The binder covers a patch of loops and a short helical stretch on a cytochrome P460 domain-containing protein from Rhodobacterales, where two phenylalanines lie among charged side chains. All structures and outcomes here are computed, so statements about binding describe predicted interface quality and rest on no experiment.

Target sequence: MIRTIIAASAVICIAGTAHAADTCVIKGDHWDLDDAGVAALYNCMSARMVTGYTKGDDPVAPVYRDWTQTATRAAVAGAHGERFLLTFANDIAAPEYLKFASEGVEIPVGGVLAKESIKIGKEGKARIGPLFIMTKVGLDDAPDTGGWLYSGVQPNGKPLKFKQAFCHDCHVGWESQDALAYPLEEVRVSATQ

The starting minibinder, 63 residues long: QELIELTADTFTMDDFDLFHAQRFELLDLIEKASGEEKKKLKEQYRQFMSNFYDAFIEWQEQQ

Backbone model:
Amino acid sequence: MIRTIIAASAVICIAGTAHAADTCVIKGDHWDLDDAGVAALYNCMSARMVTGYTKGDDPVAPVYRDWTQTATRAAVAGAHGERFLLTFANDIAAPEYLKFASEGVEIPVGGVLAKESIKIGKEGKARIGPLFIMTKVGLDDAPDTGGWLYSGVQPNGKPLKFKQAFCHDCHVGWESQDALAYPLEEVRVSATQ
Amino acid sequence: QELIELTADTFTMDDFDLFHAQRFELLDLIEKASGEEKKKLKEQYRQFMSNFYDAFIEWQEQQ
Repeated sequence: MIRTIIAASAVICIAGTAHAADTCVIKGDHWDLDDAGVAALYNCMSARMVTGYTKGDDPVAPVYRDWTQTATRAAVAGAHGERFLLTFANDIAAPEYLKFASEGVEIPVGGVLAKESIKIGKEGKARIGPLFIMTKVGLDDAPDTGGWLYSGVQPNGKPLKFKQAFCHDCHVGWESQDALAYPLEEVRVSATQ
Repeated sequence: QELIELTADTFTMDDFDLFHAQRFELLDLIEKASGEEKKKLKEQYRQFMSNFYDAFIEWQEQQ
């Protein structure tokens, strides 16, 4: 019996490089993260958020990063489930927002705020949170919410589902400043910037 | 006065109204409290907010 030698075709499987940082991780309590730690967290997470939010058809998701950033960095807040938050204001909202006034505030109709979020989970693992959106539509269109329409985008690009009162019943606590929950004072951008 | 504790599997759209009812009750208790009791209630408020938001967001991801 003569054995025919069949030339083996080398199928080169593309060996994917192991990505060491599919999960961004912090050490210690997220409330105690210093400025360098927040910068490192944000550098790890930042591009992934926009990639996630733009998987769907939301019109704010692809453009809000071009708007005015209202803080020098993300900061953790008690609201929104202890997420790190960073708010962007469009050209209509930004002039009034950046005054950081505590009273006599009125965002013009067409003003939009987009607040991106990061949750720190078990073992310090960071997760993309929703993009939270406020759109000033005016009192005639949104009388029960101070003229604000609340919306949001999940990390997978799908819209958030919630009742308008869920968002506004917290935000009404800042009624004197047009329901605006400004960034923590220590991270606010200068009005001249 | 048992605060609602939710998971992604137990969350429903009706929980938004209950959330605010319990949130306002906690805020009223915090306003009336002082000293160590106030600090304890503020920590309970933080945990309540975090639990609700995590359940809500995880529930949304499953939809």

Two binder helices share the patch. Both touch the target's Phe162 and Phe166. Helix 1 also reaches target Lys163, Asp169 and Cys170, while helix 2 extends to target Glu82, Arg83, Lys119 and Lys161. Each mutant is made from the working design, the best so far, and compared with it.

## Two arginines

Binder Arg23, in helix 1, hydrogen-bonds to the backbone of target Asp169 and touches Cys170. Binder Arg46, in helix 2, meets target Trp31 and forms a salt bridge with Glu82. What do R23M and R46L do together?

Predicted binding is far weaker, and no reliable bound arrangement emerges. Lost polar contacts may be responsible, but this mutant cannot separate the two replacements.

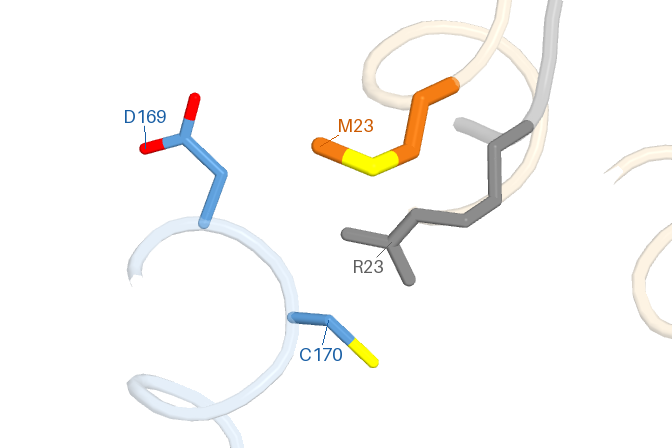
R23M beside target Asp169 and Cys170, with the old side chain gray, the new one orange and target residues blue. Here and below, any dashes link polar atoms that lie close in one sampled model; the text follows the consensus of the predictions, so the two can differ.

## Aspartate 54

In helix 2, binder Asp54 forms salt bridges with target Arg83 and Lys119. How does D54A fare?

It is predicted to be strongly deleterious, leaving the binder's placement uncertain. Alanine cannot pair with either positive charge, which suggests that the carboxylate is an anchor.

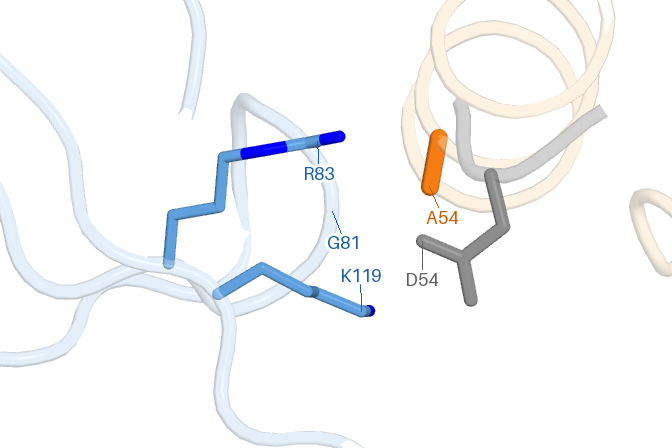
D54A with target Gly81, Arg83 and Lys119.

## Glutamine 60

Near the end of helix 2, binder Gln60 touches target Leu160 and Lys161 and hydrogen-bonds to the latter's backbone. What happens when Q60N shortens it by one carbon?

Predicted binding is much stronger, and this becomes the working design. Asn60 keeps those contacts and adds a backbone hydrogen bond to target Gln154. Binder Trp59 and Asp17 also settle against target Lys161 and Lys163, respectively. The shorter amide probably allows a closer fit.

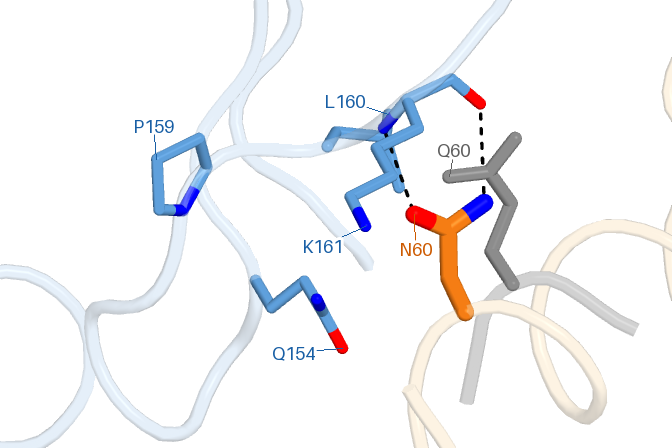
Q60N with target Gln154, Leu160 and Lys161.

## Positions 23 and 60

Binder Arg23 now touches target Cys170, while binder Asn60 engages target Gln154, Leu160 and Lys161. What follows from combining R23V with N60Q?

The pair is predicted to be highly deleterious, with no dependable model of the complex. Restoring glutamine could account for the loss, though valine may contribute.

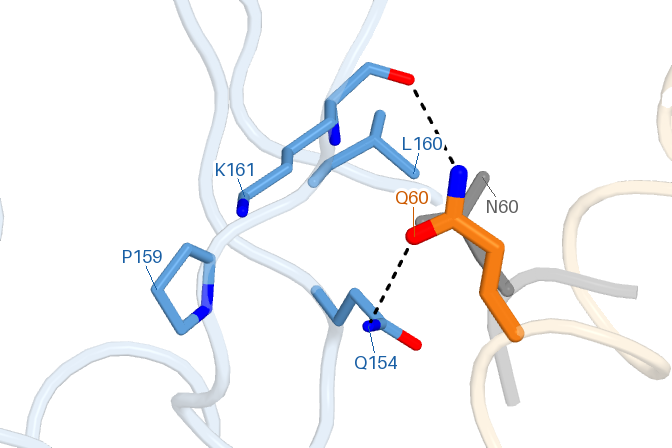
N60Q with target Gln154, Leu160 and Lys161.

## Serine 50

Binder Ser50, in helix 2, hydrogen-bonds to target Lys119. What is the effect of S50I, which exchanges a hydroxyl for hydrocarbon?

The replacement is predicted to be beneficial and is carried forward. Ile50 gives up the hydrogen bond and rests against target Glu82. Binder Arg46, Ile57 and Asn60 gain packing on target Glu82, Arg83 and Gln154, respectively. Even glutamate has a nonpolar stem, and covering it may be worth more than the lost bond.

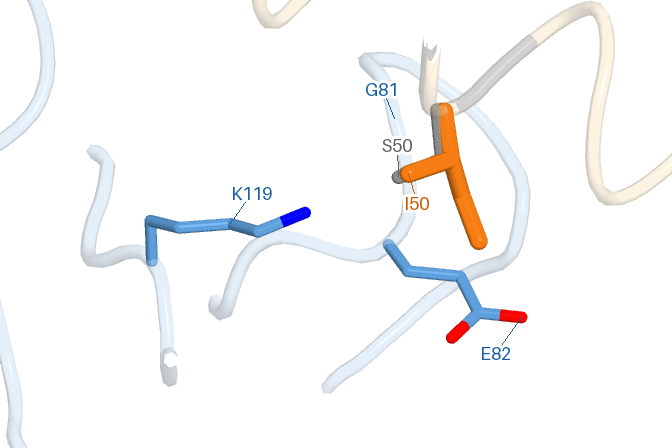
S50I with target Gly81, Glu82 and Lys119.

## Positions 6 and 20

Binder Leu6 sits in a loop without lasting target contact. In helix 1, His20 hydrogen-bonds to the backbones of target Ala165 and Phe166 and touches Phe166, Asp169 and Cys170. How do L6F and H20S fare together?

Predicted binding is stronger, so both join the working design. Ser20 touches and hydrogen-bonds to target Asp169, binder Met13 gains contact with target Phe162, and Phe6 still has no regular target partner. A small hydroxyl may suit the aspartate, but neither replacement is tested alone.

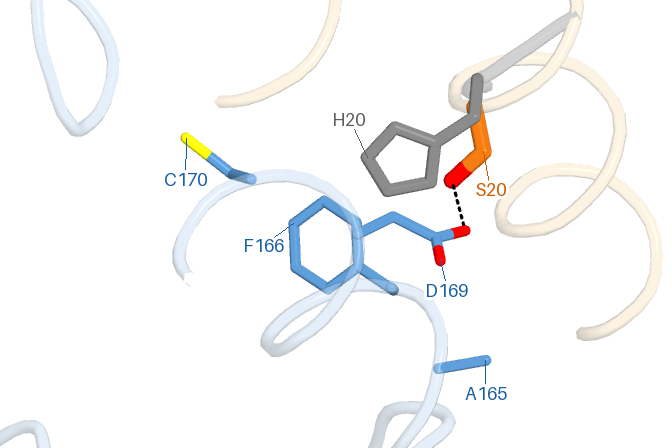
H20S with target Ala165, Phe166, Asp169 and Cys170.

## Phenylalanine 56

Binder Phe56, in helix 2, lies against target Leu160, Phe162 and Phe166. What does F56R do?

Predicted binding becomes much weaker. Arg56 hydrogen-bonds to the backbone of target Lys161 and still touches Phe162, but leaves Leu160 and Phe166. Binder Met13, Asp17 and Ser20 lose contacts too. A charged group probably fits this hydrophobic cluster poorly.

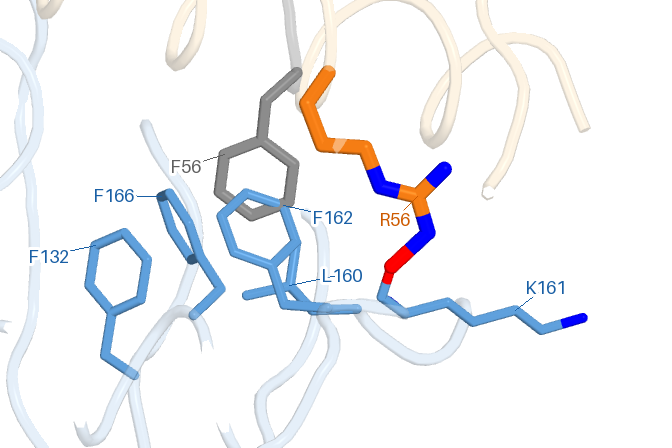
F56R with target Leu160, Lys161, Phe162 and Phe166.

## Arginine 23

In the working design, Arg23 hydrogen-bonds to the backbone of target Asp169 and touches Cys170. What does R23M do alone?

It is predicted to be neutral and is not kept. Methionine lies against both target residues, perhaps offsetting the missing bond. This casts suspicion on R46L in the earlier pair, although the surrounding design has since changed.

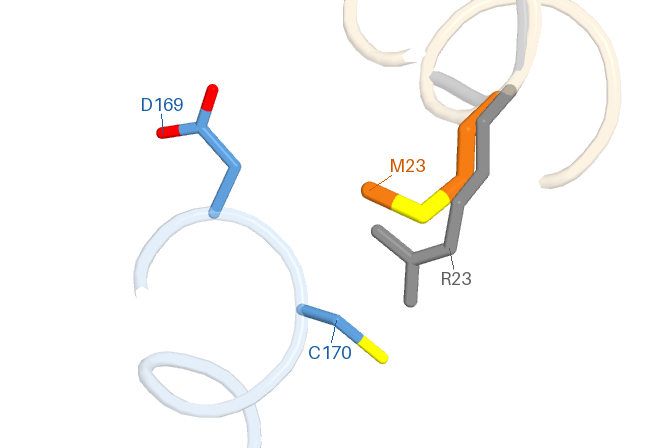
R23M with target Asp169 and Cys170.

## Aspartate 14

Binder Asp14, in helix 1, only grazes target Lys163. What comes of introducing a large ring with D14W?

Predicted binding is essentially unchanged, and Asp14 stays. The tryptophan finds no lasting target contact, so the position appears peripheral.

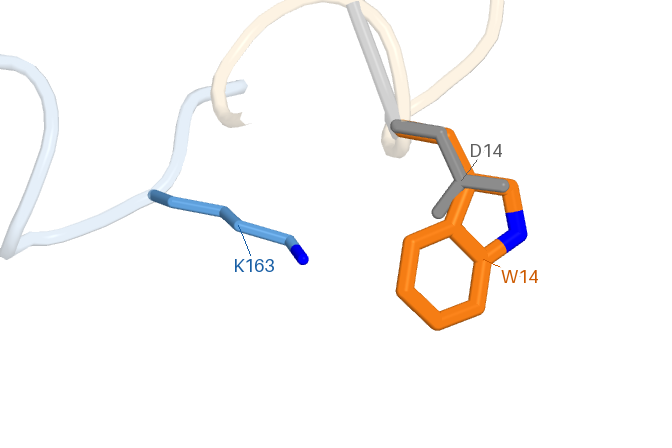
D14W with target Lys163.

## Phenylalanine 24

Binder Phe24, in helix 1, leans on target Asp169. How does the design respond to F24A?

The predicted effect is neutral, and the working design stands. Alanine no longer keeps contact with the target, suggesting that the ring contributes little.

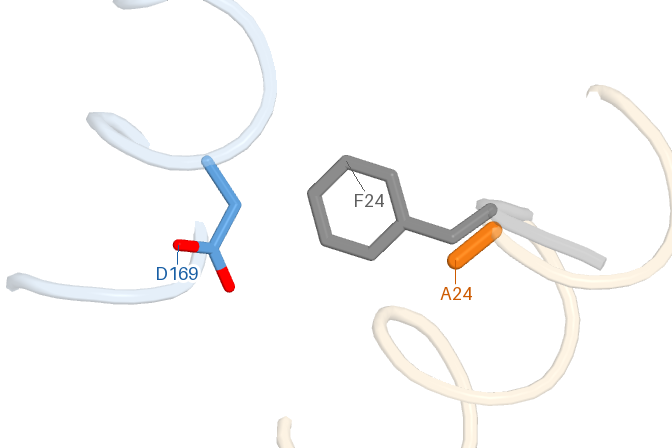
F24A with target Asp169.

## Isoleucine 57

In helix 2, binder Ile57 touches target Arg83 and Pro130. What happens when I57L moves the side chain's branch?

Predicted binding is about the same, so isoleucine remains. Leu57 touches target Pro130 and Leu160, and binder Asp54 loses its salt bridge to target Lys119. The new packing may balance the losses.

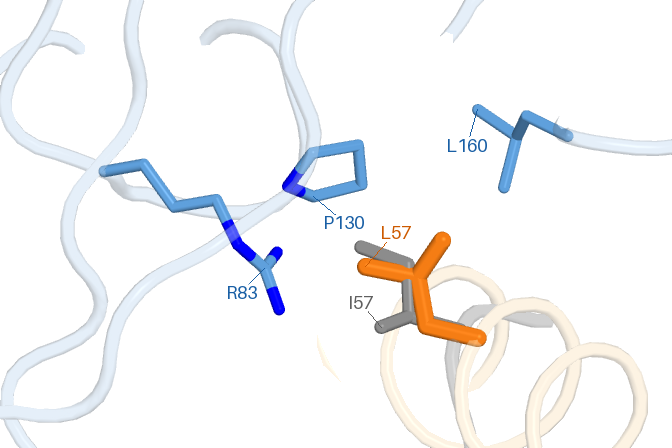
I57L with target Arg83, Pro130 and Leu160.

## Positions 16 and 50

Binder Phe16, in helix 1, contacts target Phe162, Lys163 and Phe166, while binder Ile50 covers target Glu82. What do F16M and I50N do together?

The combination is predicted to be deleterious and is set aside. Met16 keeps the same partners, Asn50 adds a hydrogen bond to target Glu82, and binder Asp14 gains a salt bridge with target Lys163. However, binder Ile57 and Asn60 lose packing on target Arg83 and Gln154, respectively. The polar gains may not repay looser packing, and either replacement could be responsible.

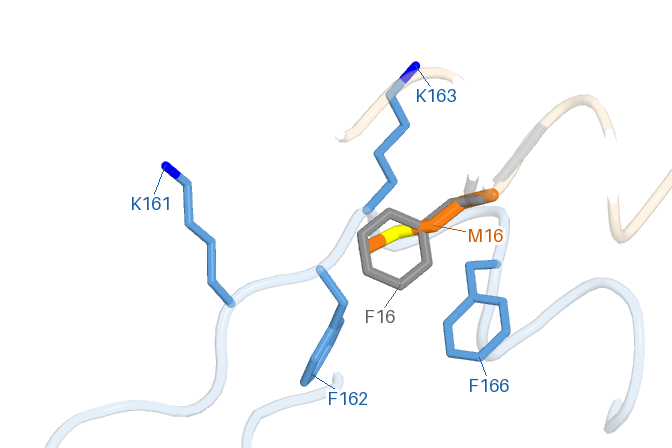
F16M with target Phe162, Lys163 and Phe166.

## Positions 17 and 50

Binder Asp17, in helix 1, forms a salt bridge with target Lys163, and binder Ile50 rests on target Glu82. How does D17T with I50V compare?

This mutant is predicted to be neutral, and neither replacement is retained. Thr17 hydrogen-bonds to the lysine, while Val50 touches target Gly81 and Glu82. Each plausibly does its predecessor's job, though opposing effects could also cancel.

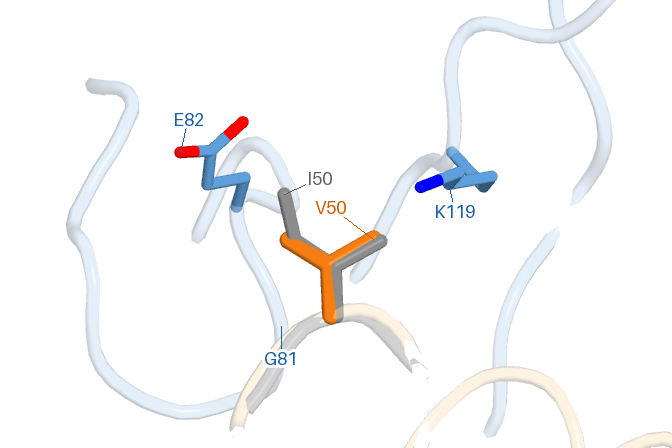
I50V with target Gly81, Glu82 and Lys119.

## Phenylalanine 52

Binder Phe52, in helix 2, meets target Phe166. What does the extra hydroxyl of F52Y do?

Predicted binding is weaker, so phenylalanine stays. Tyr52 touches the same target ring, and the contacts leave the loss unexplained. One possibility is that the hydroxyl is poorly accommodated in nonpolar surroundings.

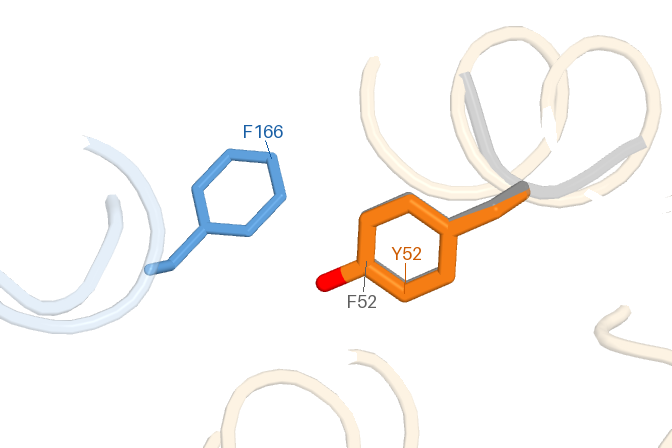
F52Y with target Phe166.

## Serine 20

Binder Ser20 touches and hydrogen-bonds to target Asp169. What happens when S20T adds a methyl group?

Little changes in predicted binding, and serine is retained. Thr20 touches the aspartate without the hydrogen bond, which suggests that this bond is dispensable.

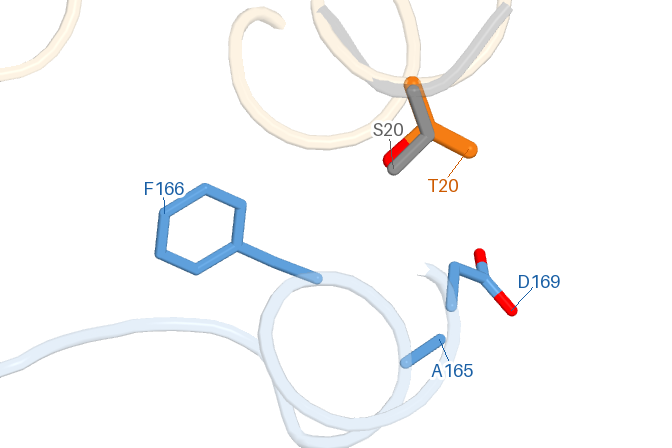
S20T with target Ala165, Phe166 and Asp169.

## Aspartate 17

Binder Asp17 lies against target Lys163 and pairs with its charge. How does D17S fare?

The replacement is predicted to be neutral and is not adopted. Ser17 hydrogen-bonds to the lysine, while binder Ile57 loses contact with target Arg83. As with threonine, an uncharged polar partner seems sufficient.

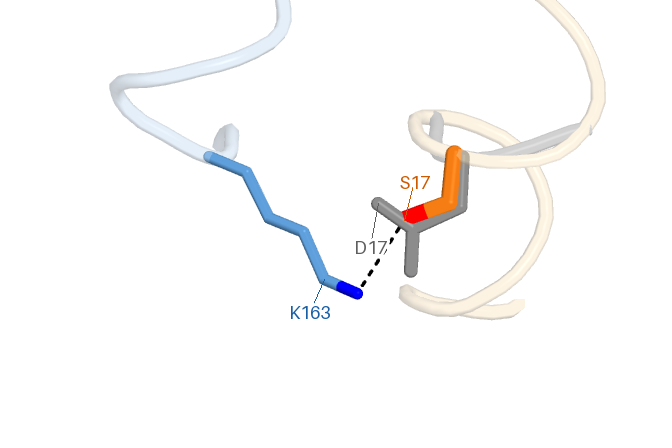
D17S with target Lys163.

## What the target wants

The best design overall carries L6F, H20S, S50I and Q60N. Its interface is modelled with confidence, and its predicted binding is much stronger than that of the start.

Its sequence: QELIEFTADTFTMDDFDLFSAQRFELLDLIEKASGEEKKKLKEQYRQFMINFYDAFIEWNEQQ

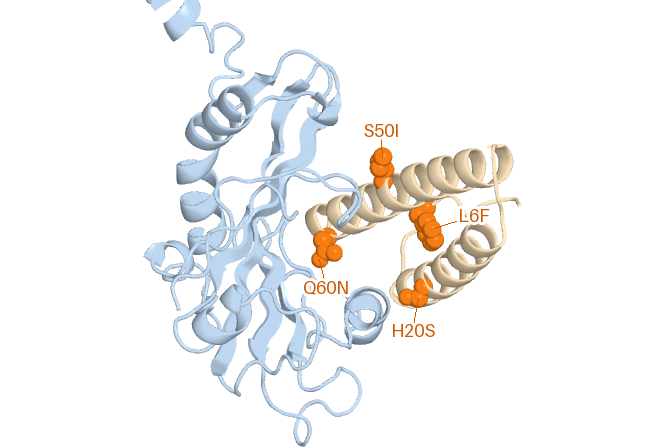
The final complex, with the target pale blue, the binder pale orange and side chains that differ from the start as orange spheres.

The predictions favor a hydrophobic core around target Phe162 and Phe166, supplied by binder Met13, Phe16, Phe19, Phe52, Tyr53 and Phe56, although only 52 and 56 are tested individually. Around that core, they favor aspartate at binder position 54 facing target Arg83 and Lys119, asparagine at 60 beside target Gln154 and Lys161, and a branched nonpolar residue at 50 against target Glu82. Binder Arg46 is probably worth keeping.

Small polar side chains serve at binder positions 17 and 20, while 14, 23, 24 and 57 each tolerate the single replacement tried. The predictions argue against removing the carboxylate at binder position 54, lengthening the amide at 60, adding a hydroxyl at 52 or putting a positive charge at 56.